The target is the acyl-coenzyme A thioesterase THEM4: MSASNRVSDTANPSVDLSGEEGWNEFDAPSLVGDSLRFVSGEPDGNRFRTRYYRDAEQHLHARIWFGPETEGPPGHAHGGSIAAVMDEALGLAAWAAGYPIVVGNLNVSFRAMLPIKKVVTLESQVVSVEGRKVMIHGKLFCDEETVYAEGQCLCITIPGR

Our starting nanobody, numbered sequentially along its chain, is: EVQLVESGGGLVQPGGSLRLSCAASGFTFDDYAMSWVRQAPGKGLEWVATIFSDGEITDYVDSVQGRFTISRDNAKKSLYLQMNSLRAEDTAVYYCARPRFRVEDNGGDNPKRGQGTLVTVSS

Folding the sequences together gives this model.
Amino acid sequence: MSASNRVSDTANPSVDLSGEEGWNEFDAPSLVGDSLRFVSGEPDGNRFRTRYYRDAEQHLHARIWFGPETEGPPGHAHGGSIAAVMDEALGLAAWAAGYPIVVGNLNVSFRAMLPIKKVVTLESQVVSVEGRKVMIHGKLFCDEETVYAEGQCLCITIPGR
Amino acid sequence: EVQLVESGGGLVQPGGSLRLSCAASGFTFDDYAMSWVRQAPGKGLEWVATIFSDGEITDYVDSVQGRFTISRDNAKKSLYLQMNSLRAEDTAVYYCARPRFRVEDNGGDNPKRGQGTLVTVSS
């Protein structure tokens, strides 16, 4: 077996999605059920691997691996895959803060090309609440210096279950 | 200006109960999710429970699930935490909290939580 066969190596890489001190794993499926299938539904797959966290102030954090099946430009994630992650994560940021919502508008700005096979971090915050409107801002980045994307999400609260 | 005032803490034996209250003013209470957070001696801040803005969905940290009940009364602008089957590890200062927004960090609404109320569970 040659060392150049990368399919098996990339099909099941060990991916470190661990968080930071003060982050508690957020059990998104218990709140939103099956609505996570598109992005987070294949936790051992080659498209996305995600782990969501909530801190003591209810801000949502995430570690997100963009796998080889997200490739658009050579070696980098397709913009649509970045937008899909932002849609899920910013909606979950509202849920994590205690606002049951659906997304009404998503704006994504692409700041740098995001390499595939890389774990990146999402941070998010609720910017404002006014009646049923919840505005969320978030960004995808690595380290302190590289921002890959920023998003703004208008979320609309819905009645509880 | 936002004010959150907690009350109802005290000394209680293991297995006992307490009810915490929080009076809120200075913001549209009904629009916001509200939380209880706590800080045990020598520990960092720990999230305990959230009641969602709809007033119906609730979420709890695993260690209190089934023992604590968060509730709110929007007419009274009040948040509550009913604590049953108390354990020594529940000993902490408990805070009523509203999530901090980035806009508010620029000198908008504060505080994000009140002064706290001490709960001591000791035999």

Every structure and binding effect here comes from computation, not experiment.

## Step 1: T50F

Following T50F, the nanobody is predicted to bind far less tightly. Its Thr50, in CDR2, hydrogen-bonds to target Gln58. Phenylalanine cannot make that bond and may be too bulky, and the variant has no reliable modelled position. The start remains the current lead.

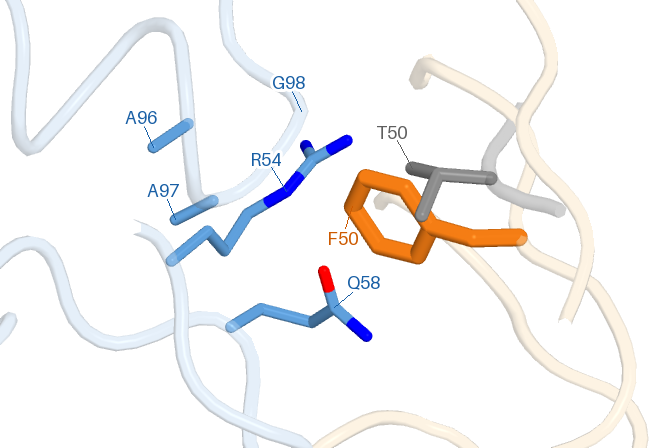
T50F near target Arg54, Gln58 and Ala97, with the old side chain gray, the new orange and target residues blue. Here and below, any dashes link polar atoms that lie close in one sampled model; the description keeps to bonds found in a majority of the models.

## Step 2: Y32K, D59E, P99Y

After Y32K, D59E and P99Y, we expect much looser binding. In the lead, binder Tyr32 rests on target Val129, binder Asp59 forms a salt bridge with target Arg54, and binder Pro99 grazes target Ala97. No convincing complex emerges, and we cannot apportion the blame.

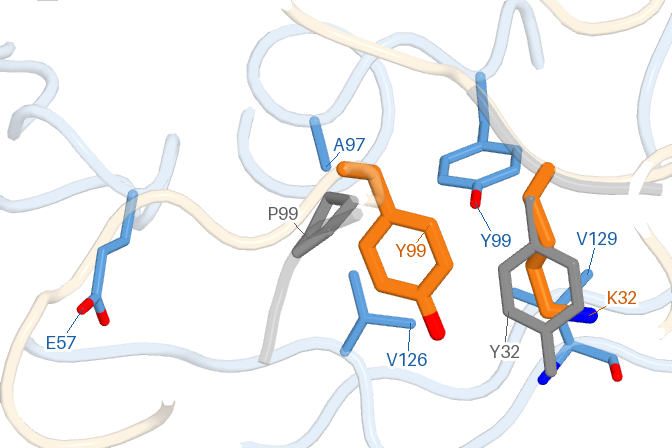
P99Y and Y32K, overlaid on the lead's pose, near target Ala97, Tyr99 and Val129.

## Step 3: D54N, P99G, V103N

For the modelled complex, D54N with P99G and V103N is strongly affinity-reducing. Binder Asp54 lies against target Pro100, while binder Val103 has no lasting partner. Glycine in place of proline may loosen CDR3, but the variant's placement is too uncertain to tell.

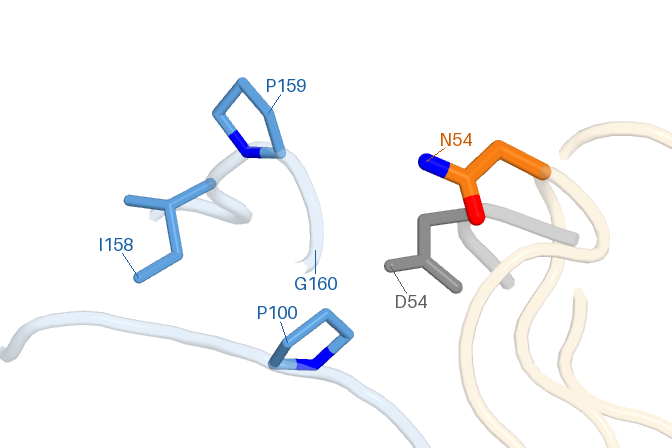
D54N, overlaid on the lead's pose, near target Pro100 and Gly160.

## Step 4: D54M, F101M, R102L

Relative to the current lead, D54M, F101M and R102L make the predicted interaction weaker. In CDR3, Phe101 covers target Val126, Val127 and Val129, and Arg102 meets target Gln125. The substitutions remove a ring and two charges, and we cannot say what contacts replace them.

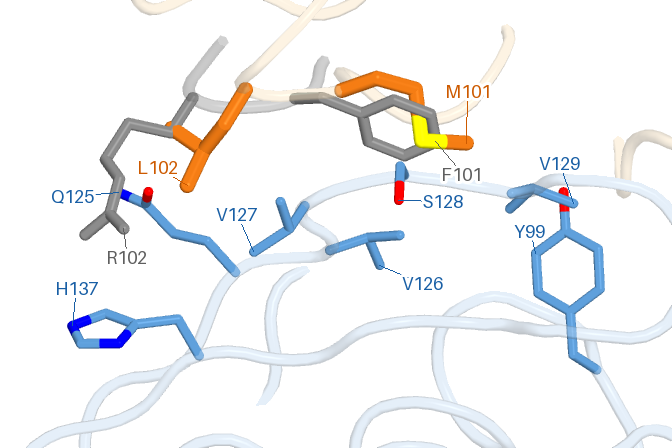
F101M and R102L beside the target strand from Gln125 to Val129.

## Step 5: S53V

Following S53V, the binder is predicted to hold the target more tightly. Both serine and valine at this CDR2 position make a backbone hydrogen bond with target Gly98 and lean on target Tyr99. Valine plausibly offers that ring a better nonpolar surface.

Elsewhere, binder Asp31 switches its hydrogen bonding from target Gly131 to Tyr99, and binder Arg102 gains a backbone bond with target Val127, though binder Tyr32 and Asp54 lose packing. We carry S53V forward.

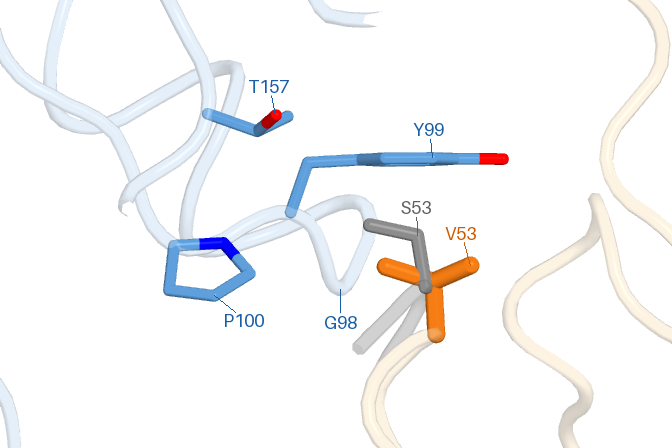
S53V beside target Gly98, Tyr99 and Pro100.

## Step 6: D31N, V53I, R102P

After D31N, V53I and R102P, computed binding is far looser, with no dependable arrangement. The lead's Asp31 and Val53 both engage target Tyr99, and its Arg102 pairs backbones with target Val126 and Val127. Proline lacks an amide hydrogen and could break that pairing, although it is not tested alone.

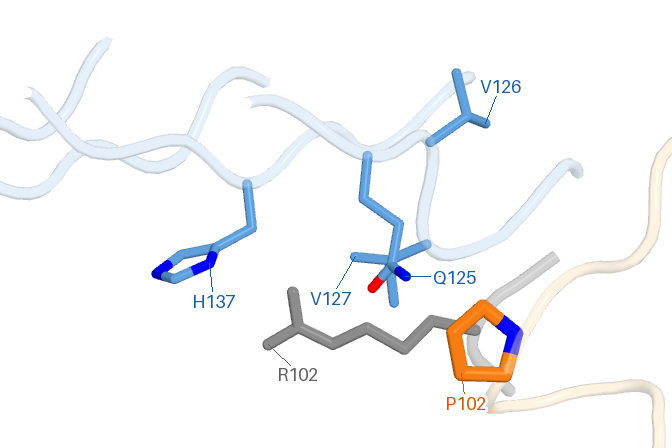
R102P near target Gln125, Val126, Val127 and His137.

## Step 7: V53S, P99G, E104L

In the complex, V53S, P99G and E104L together are predicted to reduce affinity sharply. The binder gives up its valine against target Tyr99 and again loses the rigid Pro99, while its Glu104 has no steady contact to lose. Without a trustworthy structure, the cause stays open.

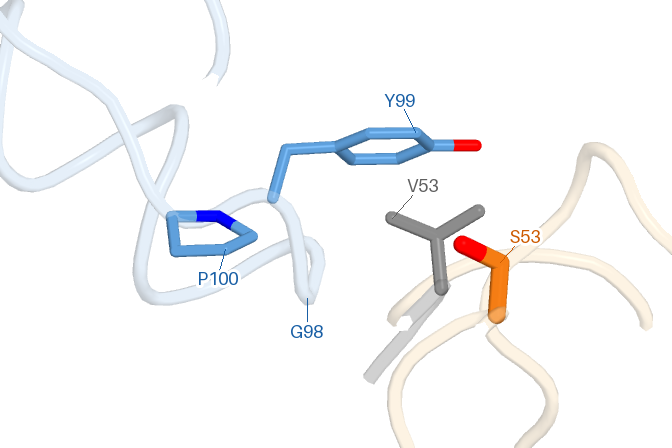
V53S, overlaid on the lead's pose, near target Gly98 and Tyr99.

## Step 8: Y32K

Relative to the current lead, Y32K leaves the modelled interaction about as strong. In CDR1, Tyr32 only brushes target Tyr99, whereas lysine lies against target Val129. Binder Asp31 returns to target Gly131, and CDR3 loses contacts with target Val127 and Ser128. These shifts may cancel, and we keep tyrosine.

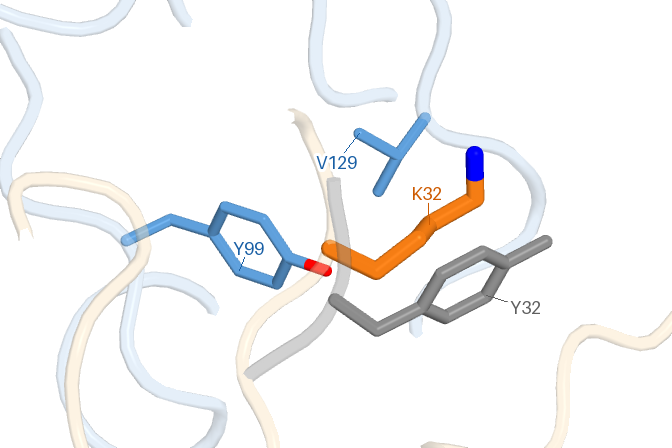
Y32K near target Tyr99 and Val129.

## Step 9: A33F, T58M, D59V

Following A33F, T58M and D59V, we predict much weaker binding. Binder Ala33 sits against target Gly98 and Tyr99, where a ring may not fit. Valine cannot keep the salt bridge to target Arg54, and binder Thr58 has no regular partner. Crowding and lost charge are both plausible, but the new contacts are unresolved.

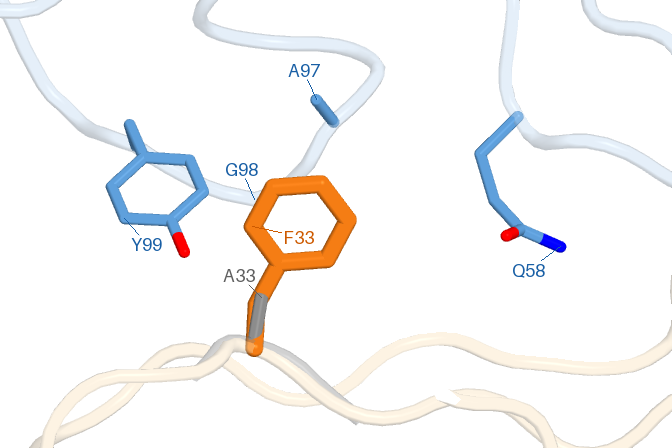
A33F, overlaid on the lead's pose, near target Ala97, Gly98 and Tyr99.

## Step 10: I57R, R100K, F101I

After I57R, R100K and F101I, the nanobody is expected to bind tighter. In CDR2, Arg57 keeps isoleucine's contact with target Pro100 and also reaches target Trp95, whose ring suits arginine's long chain and flat, charged tip.

In CDR3, Lys100 skims target Glu57, His59 and Val126, where arginine has no steady contact. Binder Ile101 retains target Val126 from phenylalanine's broader footprint, and some hydrogen bonds elsewhere disappear. All three substitutions go forward, and the credit belongs to the set.

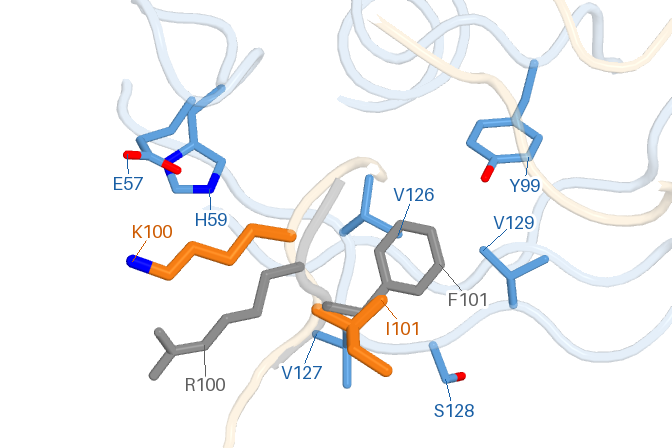
F101I and R100K near target Glu57, His59, Val126 and Val129.

## Step 11: R57T

For the modelled complex, R57T is an affinity-reducing change. Binder Arg57 spans target Trp95 and Pro100, while the shorter threonine merely grazes target Leu31. That suggests reach matters here, and arginine stays.

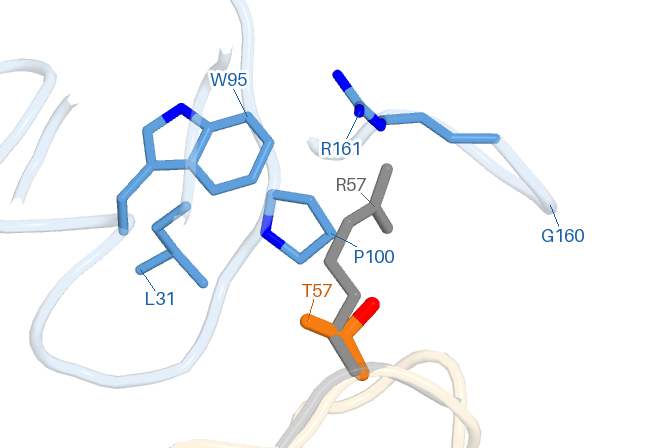
R57T near target Leu31, Trp95 and Pro100.

## Step 12: K100I

Relative to the current lead, K100I makes little difference to the predicted interaction. Isoleucine replaces lysine's glancing contacts with packing against target Tyr99, Val126 and Val129, and binder Lys112 gains a salt bridge to target Glu57. The contacts do not explain why this brings no gain. We keep Lys100.

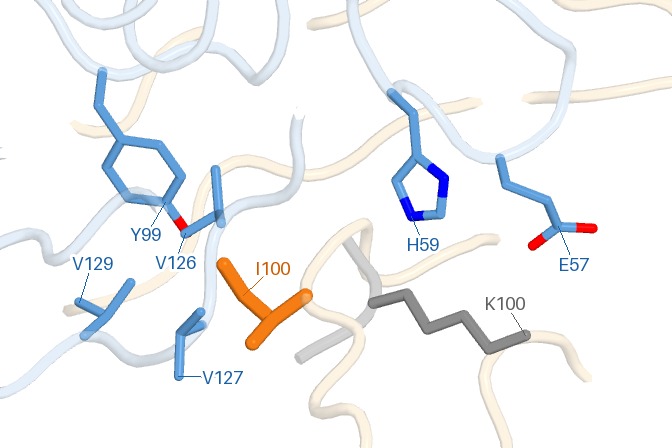
K100I near target Glu57, Tyr99, Val126 and Val129.

## Step 13: V53L, D54Y, D59E

Following V53L, D54Y and D59E, computed binding is far less tight. The original binder residues touch target Tyr99, Gly160 and Arg54, respectively. Each replacement is larger, so CDR2 may no longer fit, but we have no credible complex to check this against.

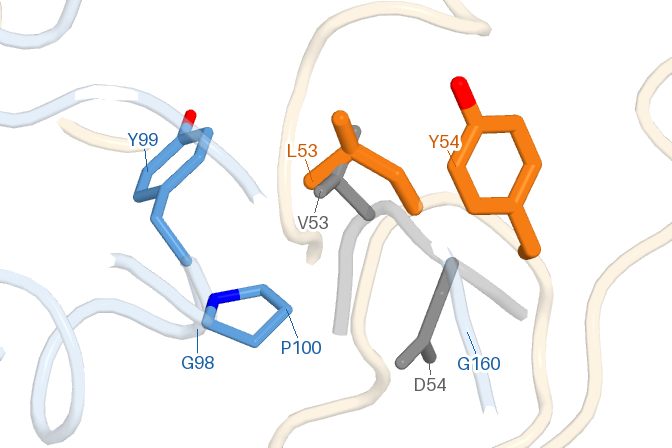
V53L and D54Y, overlaid on the lead's pose, near target Tyr99, Pro100 and Gly160.

## Step 14: A33G

After A33G, we expect much tighter binding. In CDR1, Ala33 presses against target Gly98 and Tyr99, with a backbone hydrogen bond to the latter. Glycine only brushes these residues and target Ala97.

The gains appear elsewhere. Binder Asp31 regains its backbone bond to target Tyr99, binder Ser35 meets target Gln58, and framework Trp47 leaves that glutamine and makes a backbone bond to target Asn24. Removing a methyl group may let the whole face settle differently. This variant becomes the current lead.

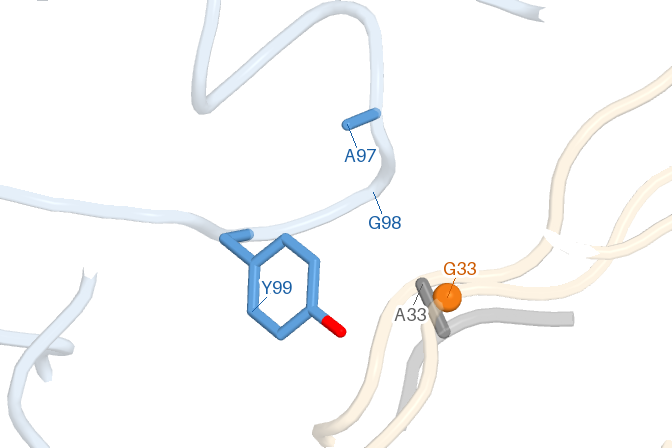
A33G beside target Ala97, Gly98 and Tyr99.

## Step 15: K100Y

For the bound nanobody, K100Y is predicted to be strongly affinity-reducing. Where lysine lightly touches target Glu57, His59 and Val126, tyrosine rests on target His59 and Gln125. Binder Gly33 gains a backbone bond to target Tyr99, but binder Trp47 loses its bond to target Asn24, and binder Ile101 leaves target Ser128. The ring may displace its neighbours, and lysine stays.

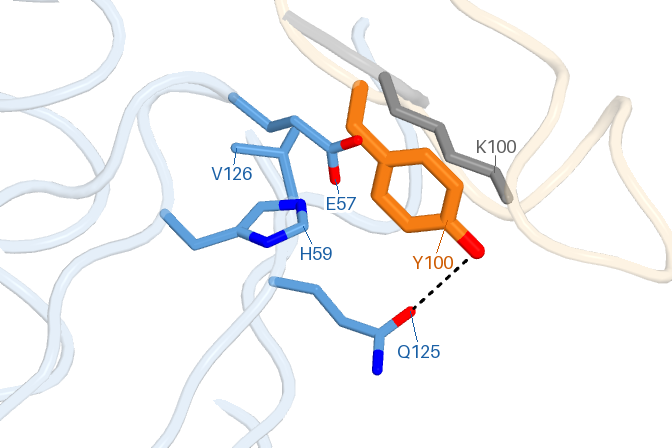
K100Y near target Glu57, His59, Gln125 and Val126.

## What the predictions favor

The best design carries A33G, S53V, I57R, R100K and F101I. Its interface is confidently modelled, and its predicted binding is far better than the start's.

Its sequence is: EVQLVESGGGLVQPGGSLRLSCAASGFTFDDYGMSWVRQAPGKGLEWVATIFVDGERTDYVDSVQGRFTISRDNAKKSLYLQMNSLRAEDTAVYYCARPKIRVEDNGGDNPKRGQGTLVTVSS

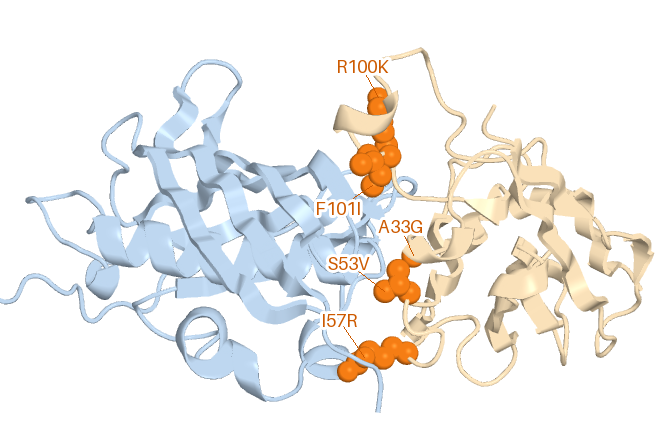
The final complex, with the target pale blue, the binder pale orange and side chains that differ from the start as orange spheres.

Around the target's Gly98 to Pro100 loop, the predictions favor glycine at binder position 33 and a compact, nonpolar valine at 53. Binder Phe52, never varied, supplies an aromatic surface there, and a long arginine at 57 reaches target Trp95. The binder also retains Asp59, whose negative charge pairs with target Arg54.

Along the target's Gln125 to Val129 strand, the favored design has a hydrophobic residue at binder position 101 and backbones free to hydrogen-bond at 102 and 103. Binder position 100 accepts lysine or isoleucine, and 32 accepts tyrosine or lysine.

The predictions argue against phenylalanine at binder position 50 and tyrosine at 100. Bulk at 33, proline at 102, and replacing Asp54, Asp59 or Pro99 also look risky, although we see those only in combination. Throughout, the fit of the whole face seems to matter more than adding contacts at any one residue.